The target is a tetratricopeptide repeat protein from Helicobacter pylori.

Target sequence: MFECVVFRGVNGKIDPGYAKALVNRGKESYDKQDFTQAKKYFKKACDLKEGMGCYNLGVLYQNGEGVEKNLKKAAQYYKKACV

Starting minibinder sequence: SPEEEERLEKLGRDILEILEIILEIVESAIASGSKAAASLAINAAKGIYKNVAPVRKAPEPIRRLSEEADKLYDEIMKKARALQ

Predicted complex (target, then binder):
Amino acid sequence: MFECVVFRGVNGKIDPGYAKALVNRGKESYDKQDFTQAKKYFKKACDLKEGMGCYNLGVLYQNGEGVEKNLKKAAQYYKKACV
Amino acid sequence: SPEEEERLEKLGRDILEILEIILEIVESAIASGSKAAASLAINAAKGIYKNVAPVRKAPEPIRRLSEEADKLYDEIMKKARALQ
């Protein structure tokens, strides 16, 4: 049984505020429909173990926004948000 | 066309795989008591489930994949909402 990283927070050596700021930048880009930039920010946040970054990256793949629609990648990122 | 049916079958099988992953997320949320995880799973399941419509309109045996998706979706929603 895996645990969702979105709900445990990030406890690495990375500044958690930085990762959350990346998510916020990604959401701002997403709201402007700049999906390429949104993907960049969400990917960085996800790589830093910020689960909301992984979740939002999954949404981009699920909807084909700035990336080719890919439901398997969406699922992989959703699972990453919870591991 | 044969190409369209192949695409629809792949779509249906991908939907099922994703819903099974989301069900695992819900079961983890229940085990941890996490209402936030359950809410995430509900939103993810709703988003994936929107893709079922073309599969439901496909001929057999492809259309049967939509029935399996319906069962998984219902189970996800029941379990996640019960935690809410």

All structures and binding effects described here are computational predictions, not experimental measurements.

## Candidate 1: A44V

After A44V in its second helix, does the binder hold the target more or less tightly?

Result: Apparently neither; predicted binding is about the same. The binder's A44 rests against target Y78. Valine adds branched bulk, but the complex is too uncertain to show how it fits. The starting design remains the baseline.

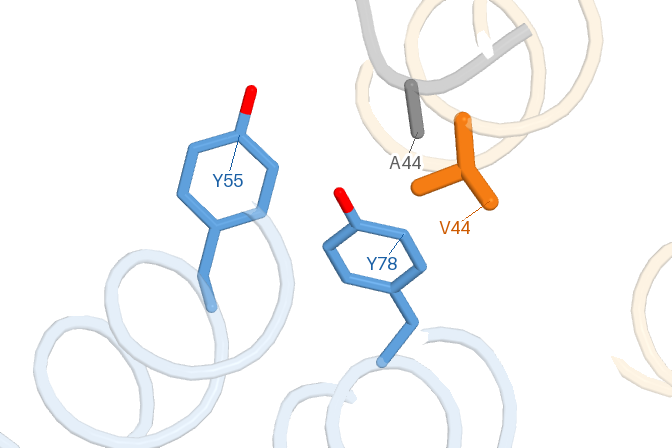
A44V beside target Y55 and Y78, with the old side chain gray, the new one orange and target residues blue. The close-ups each come from a single predicted structure, whose polar contacts are dashed; a bond that most other predictions lack is treated as absent in the text.

## Candidate 2: L40F

Is L40F, in the binder's second helix, likely to hurt the interaction?

Result: No, it is expected to stay about the same. Leucine meets target Y55, while phenylalanine also reaches V6 and F7. The wider hydrophobic contact brings no evident benefit, so L40 stays.

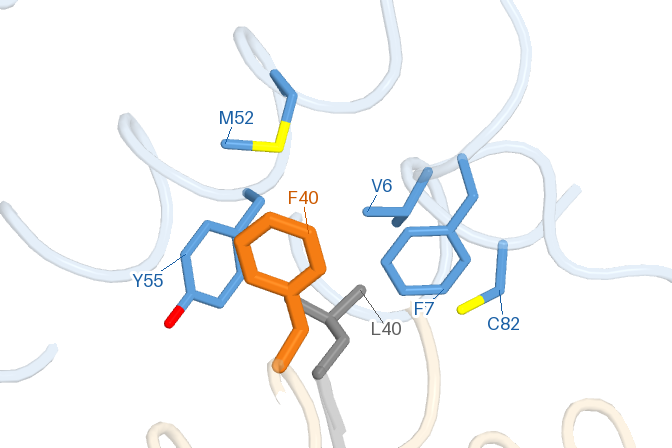
L40F with target V6, F7, M52, Y55 and C82.

## Candidate 3: A37Y

How does A37Y, in the binder's second helix, look for binding?

Result: Unremarkable, with predicted binding essentially unchanged. Alanine touches target C4 and F7. Tyrosine instead lies against V6, G51, M52 and Y55 and hydrogen-bonds to the M52 backbone. Binder E17 and I21 also gain contact with target A75, and binder L40 gains a backbone hydrogen bond with target Y55. The contacts do not explain the lack of benefit, and A37 is kept.

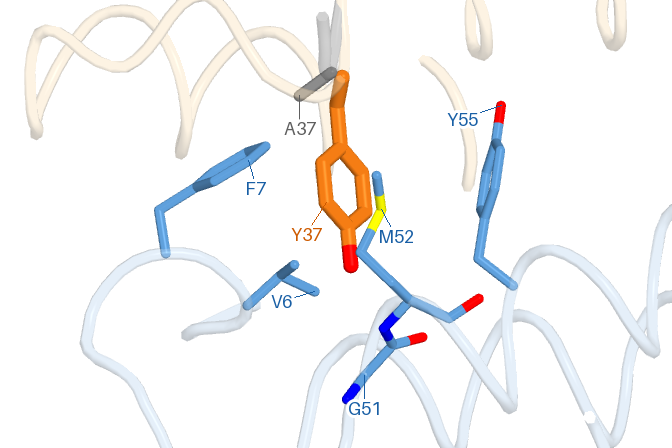
A37Y with target V6, F7, G51, M52 and Y55, the old binder overlaid on the new pose.

## Candidate 4: A37V

Is the effect of the binder mutation A37V on affinity positive, negative or null?

Result: Roughly null, as modelled. Valine trades alanine's packing against target C4 and F7 for a glancing touch on V6 and F7, while binder I21 picks up target A75. These changes may offset each other. The baseline stands.

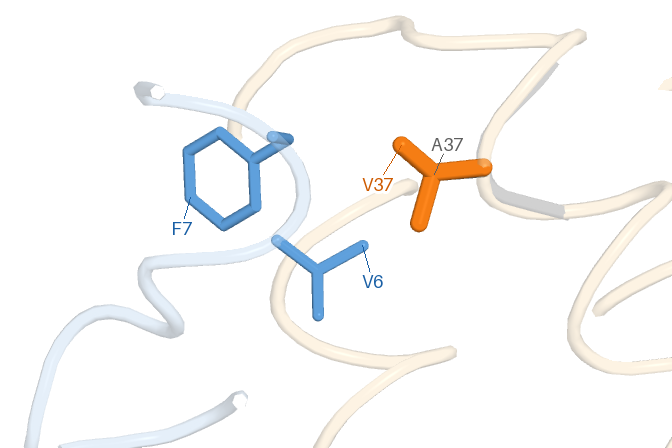
A37V near target V6 and F7, the old binder overlaid on the new pose.

## Candidate 5: I25Y

What is the expected outcome of I25Y, in the binder's first helix, relative to the baseline?

Result: Binding is predicted to be impaired. Isoleucine sits against target C82, whereas the tyrosine variant has no reliable placement. The long, polar-tipped ring may fit poorly where a compact hydrocarbon does well. I25 stays.

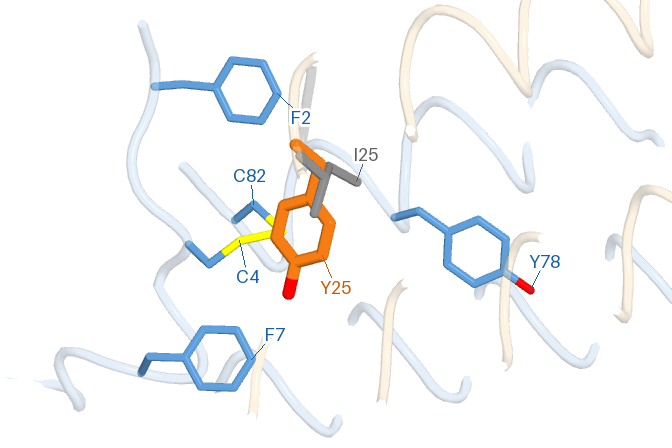
I25Y overlaid on the earlier pose, with target F2, C4, F7, Y78 and C82.

## Candidate 6: A44W

Which word suits binding when the binder carries A44W: stronger or weaker?

Result: Weaker, by prediction. Alanine's methyl group meets target Y78, and with tryptophan the binding arrangement is uncertain. Since valine is about neutral here, the site may tolerate a little extra volume but not an indole ring. The mutation is dropped.

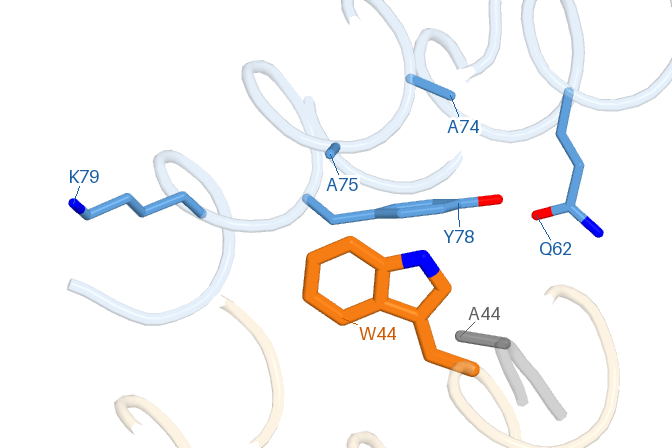
A44W with target Q62, A74, A75, Y78 and K79.

## Candidate 7: D14W

After D14W in its first helix, does the binder hold the target more or less tightly?

Result: Less tightly, the prediction suggests. Aspartate only grazes target K72, and the variant cannot be positioned with confidence. Losing a negative charge near lysine could matter, as could the added bulk. D14 remains.

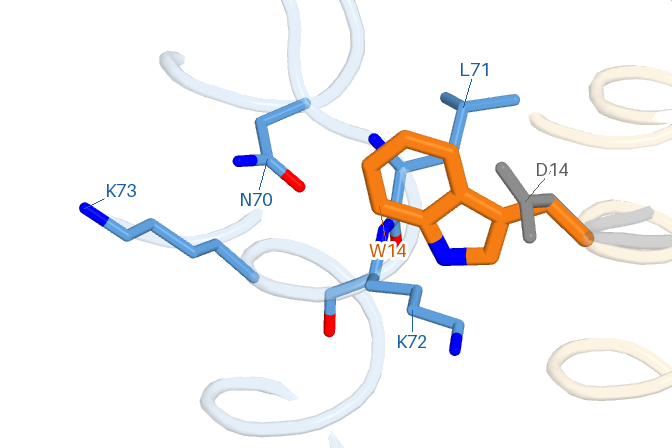
D14W overlaid on the earlier pose, with target N70, L71, K72 and K73.

## Candidate 8: I21V

Would I21V, in the binder's first helix, harm the interaction?

Result: No, the computed interaction is about the same. Isoleucine leans on target K79. Valine is one carbon smaller and still hydrophobic, which may suffice, though its contacts are unresolved. The baseline keeps I21.

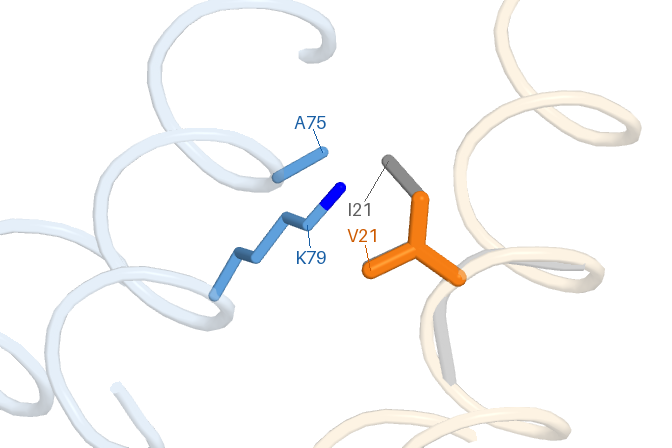
I21V overlaid on the earlier pose, with target A75 and K79.

## Candidate 9: N43A

How does binding look with N43A in the binder's second helix?

Result: Unremarkable, with little predicted change. Asparagine and alanine both merely brush target Y55, suggesting that the amide contributes little. The mutation is not carried forward.

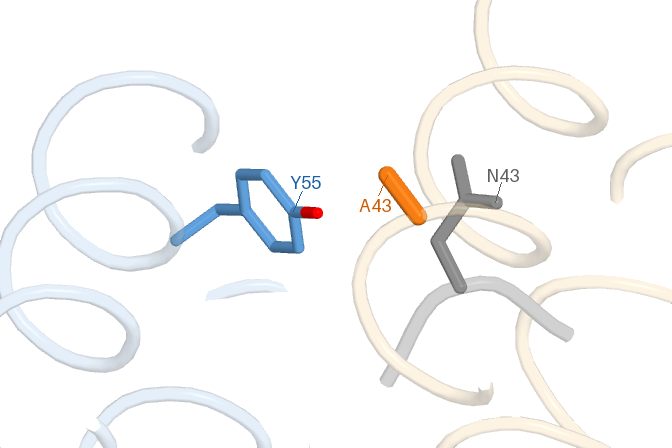
N43A beside target Y55.

## Candidate 10: E17G and G47Y

Is the joint effect of the binder mutations E17G and G47Y positive, negative or null?

Result: Negative for predicted affinity. In the first helix, glycine removes the charge behind E17's salt bridge to target K72 and may loosen the helix. In the second, tyrosine adds a ring where G47 skims target Q62. The complex is uncertain, and neither mutation can be blamed alone. Both are dropped.

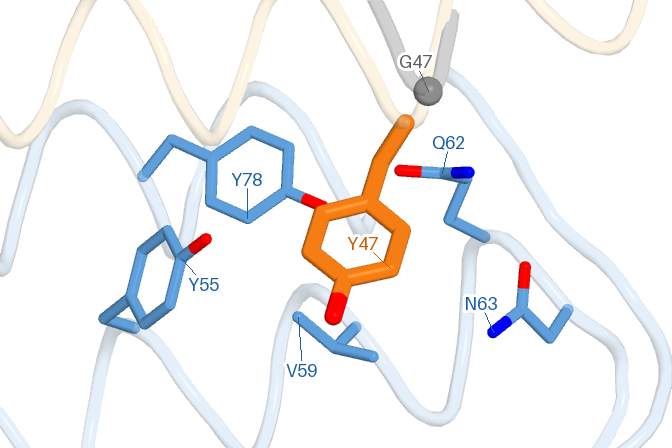
G47Y with target Y55, V59, Q62, N63 and Y78.

## Candidate 11: N51D

How is N51D, in the binder's second helix, expected to compare with the baseline?

Result: Predicted binding is improved. Asparagine hydrogen-bonds to target K69. Aspartate, similar in shape but negatively charged, makes this a salt bridge, a plausible source of the gain. Binder I21 also gains contact with target A75, and binder L40 a backbone hydrogen bond with target Y55. This candidate becomes the baseline.

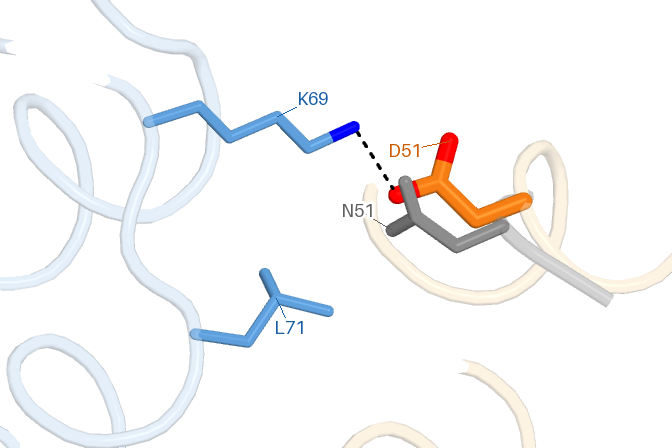
N51D with target K69 and L71.

## Candidate 12: I25V

Is binding stronger or weaker with I25V in the binder?

Result: Weaker, as computed. In this baseline, isoleucine nestles against target C4 and C82, while valine scarcely reaches C4. The backbone hydrogen bond between binder L40 and target Y55 also disappears. Valine seems too short to fill the space, so I25 stays.

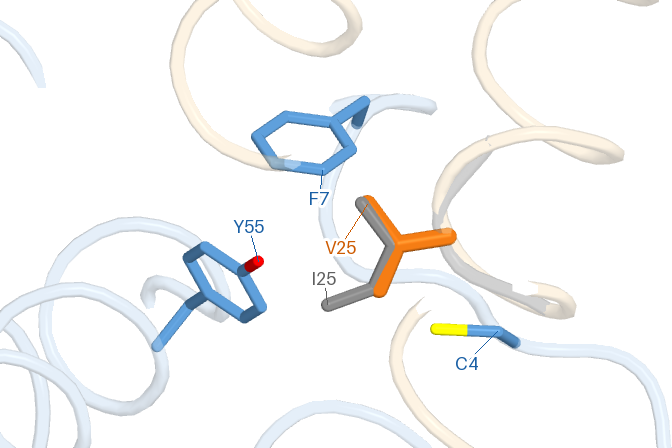
I25V with target C4, F7 and Y55, the old binder overlaid on the new pose.

## Candidate 13: E17I and A44V

After E17I and A44V together, does the binder hold on more or less tightly?

Result: Far less tightly, by prediction. In the baseline, binder E17 lies against target A75 and binder A44 against target Y55; the variant has no dependable arrangement. A44V alone is about neutral, which casts suspicion on E17I, but that comparison lacks N51D and cannot settle the cause. Neither is kept.

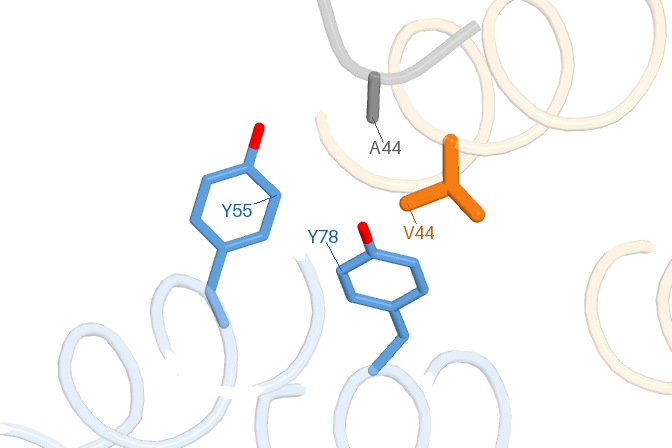
A44V with target Y55 and Y78.

## Candidate 14: I18Y

Is I18Y, in the binder's first helix, likely to hurt the interaction?

Result: No, it is predicted to help greatly. Tyrosine retains isoleucine's contacts with target L71, A75 and Y78, and also touches and hydrogen-bonds to Q62. A ring with a hydroxyl can serve both a hydrophobic patch and its polar edge.

The binder also shifts on the target. Its E17 now meets target K72, its E24 forms a salt bridge with target K79, and its I25 reaches target Y78. In exchange, binder I21 leaves Y78, and the backbone hydrogen bonds linking binder S28 to target F2 and binder L40 to target Y55 are lost. The gain may owe as much to this repositioning as to the ring itself. I18Y joins N51D in the baseline.

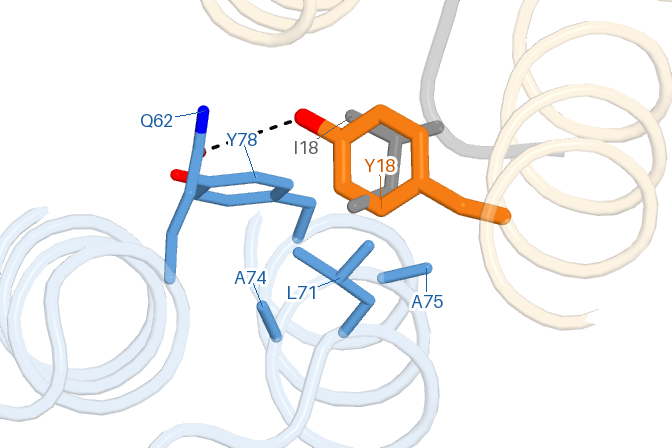
I18Y with target Q62, L71, A74, A75 and Y78.

## Candidate 15: A37I

How does the binder mutation A37I look for binding?

Result: Very poor; predicted binding deteriorates sharply. Alanine and isoleucine both touch target C82, so the contacts do not explain the loss. Tyrosine and valine are tolerated here in the starting design, and perhaps the shifted binder leaves less room. A37 stays.

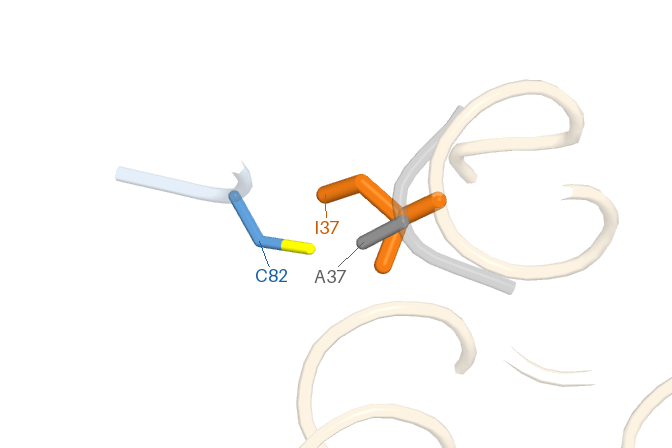
A37I beside target C82.

## Candidate 16: I25Y

On the current baseline, is the effect of I25Y positive, negative or null?

Result: Strongly negative for modelled affinity. Binder I25 now sits among target Y78, K79 and C82, and the tyrosine variant again has no trustworthy placement. With valine also unfavorable earlier, the position appears to need isoleucine's size and shape. The baseline holds.

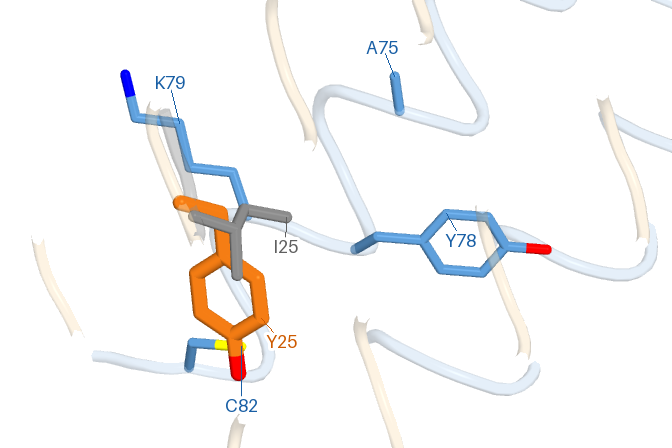
I25Y overlaid on the earlier pose, with target A75, Y78, K79 and C82.

## Candidate 17: D14Y

What outcome is expected from the binder mutation D14Y, relative to the baseline?

Result: Predicted binding is greatly impaired. Aspartate makes only faint contact with target L71, and tyrosine's contacts are uncertain, leaving the cause unclear. As with tryptophan, either lost charge or aromatic bulk could be responsible. D14 is retained.

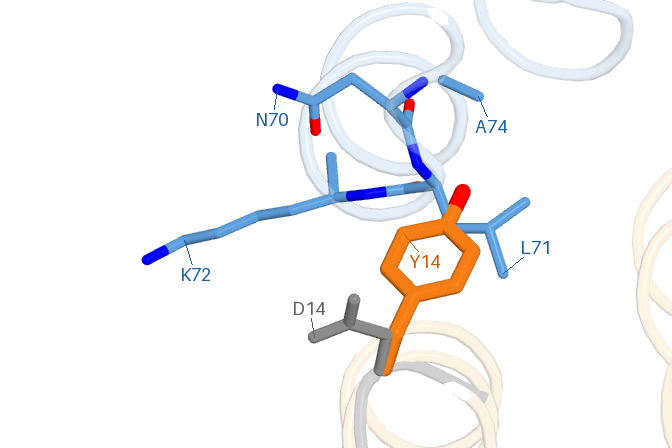
D14Y overlaid on the earlier pose, with target N70, L71, K72 and A74.

## Candidate 18: Y18A and S28G

With Y18A and S28G in the binder's first helix, is binding stronger or weaker?

Result: Stronger, according to the prediction. Alanine keeps contact with target L71 but gives up tyrosine's packing against Q62, A75 and Y78 and its hydrogen bond to Q62. Binder G47 also loses a backbone hydrogen bond to target Q62, while binder I22 gains contact with target A75. Neither serine nor glycine at position 28 touches the target consistently.

Removing the ring may let I22 settle closer, but the contacts do not fully explain the gain, and neither mutation can take sole credit. Both enter the baseline.

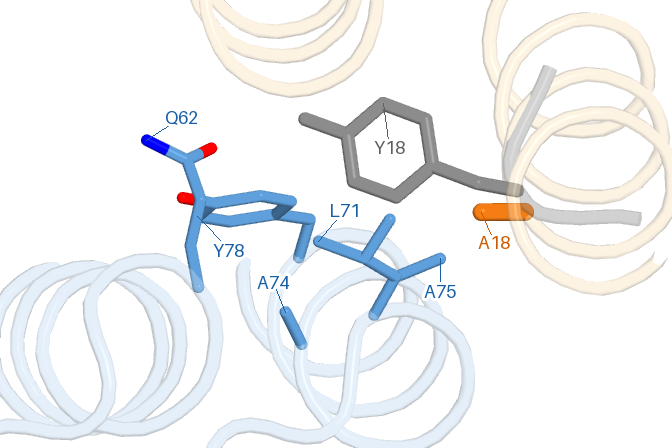
Y18A with target Q62, L71, A74, A75 and Y78.

## Candidate 19: L40I

After L40I, does the binder hold the target more or less tightly?

Result: Apparently neither; computed binding looks unchanged. Isoleucine keeps leucine's contacts with target Y55 and C82 and swaps Y78 for A81, while binder I25 gains target C82. The two hydrophobic isomers seem to serve about equally well, and L40 stays.

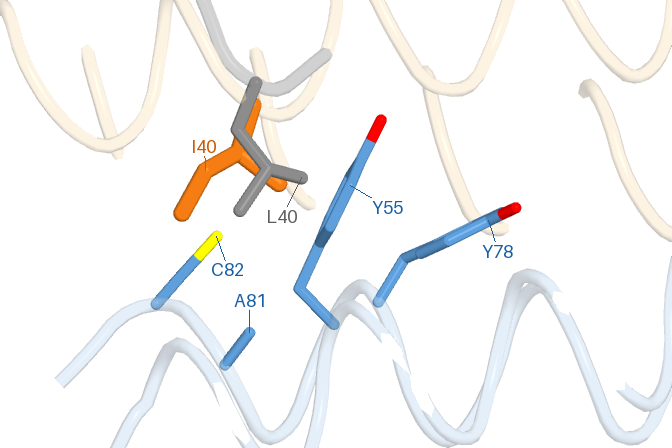
L40I with target Y55, Y78, A81 and C82.

## Which design comes out ahead?

Candidate 18 is the best overall. It differs from the start by I18A, S28G and N51D, and is predicted to bind far better, with a confidently modelled interface.

Final sequence: SPEEEERLEKLGRDILEALEIILEIVEGAIASGSKAAASLAINAAKGIYKDVAPVRKAPEPIRRLSEEADKLYDEIMKKARALQ

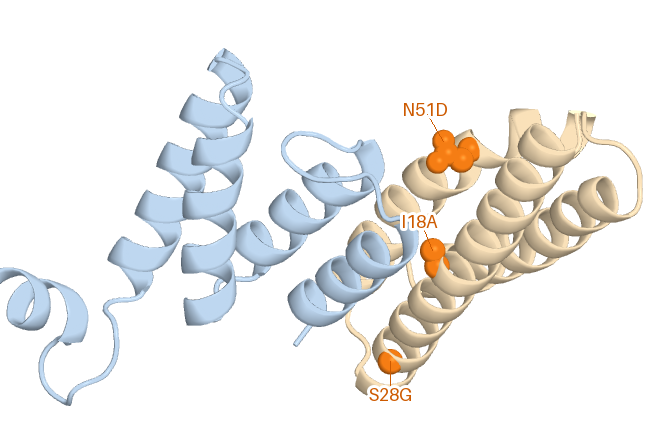
The final complex, with the target pale blue, the binder pale orange and side chains that differ from the start as orange spheres.

## What does this target want from a binder?

The predictions favor a compact hydrophobic face spread across two helices. On the binder's first helix, A18 meets target L71, while I21, I22 and I25 together cover target A75, Y78 and K79. On its second, A37 meets target C82, A44 meets target Y78, and L40 spans target Y55, Y78 and C82.

Around that face, they favor acidic side chains opposite the target's lysines: binder E17 with K72, E24 with K79 and D51 with K69. Of these, only D51's benefit is isolated by a single mutation.

Binder position 25 does best with isoleucine among the residues tried, whereas 21 tolerates valine and 40 accepts phenylalanine or isoleucine. Position 18 has no simple size rule: tyrosine brings a large predicted gain, yet alanine paired with G28 does better still.

The predictions argue against large aromatics at binder position 14, tyrosine or valine at 25, tryptophan at 44 and, once the binder has shifted, isoleucine at 37. Both paired mutations that remove E17 also fare badly. Extra contacts alone do not reliably improve predicted binding; well-fitting side chains and complementary charges appear to matter more.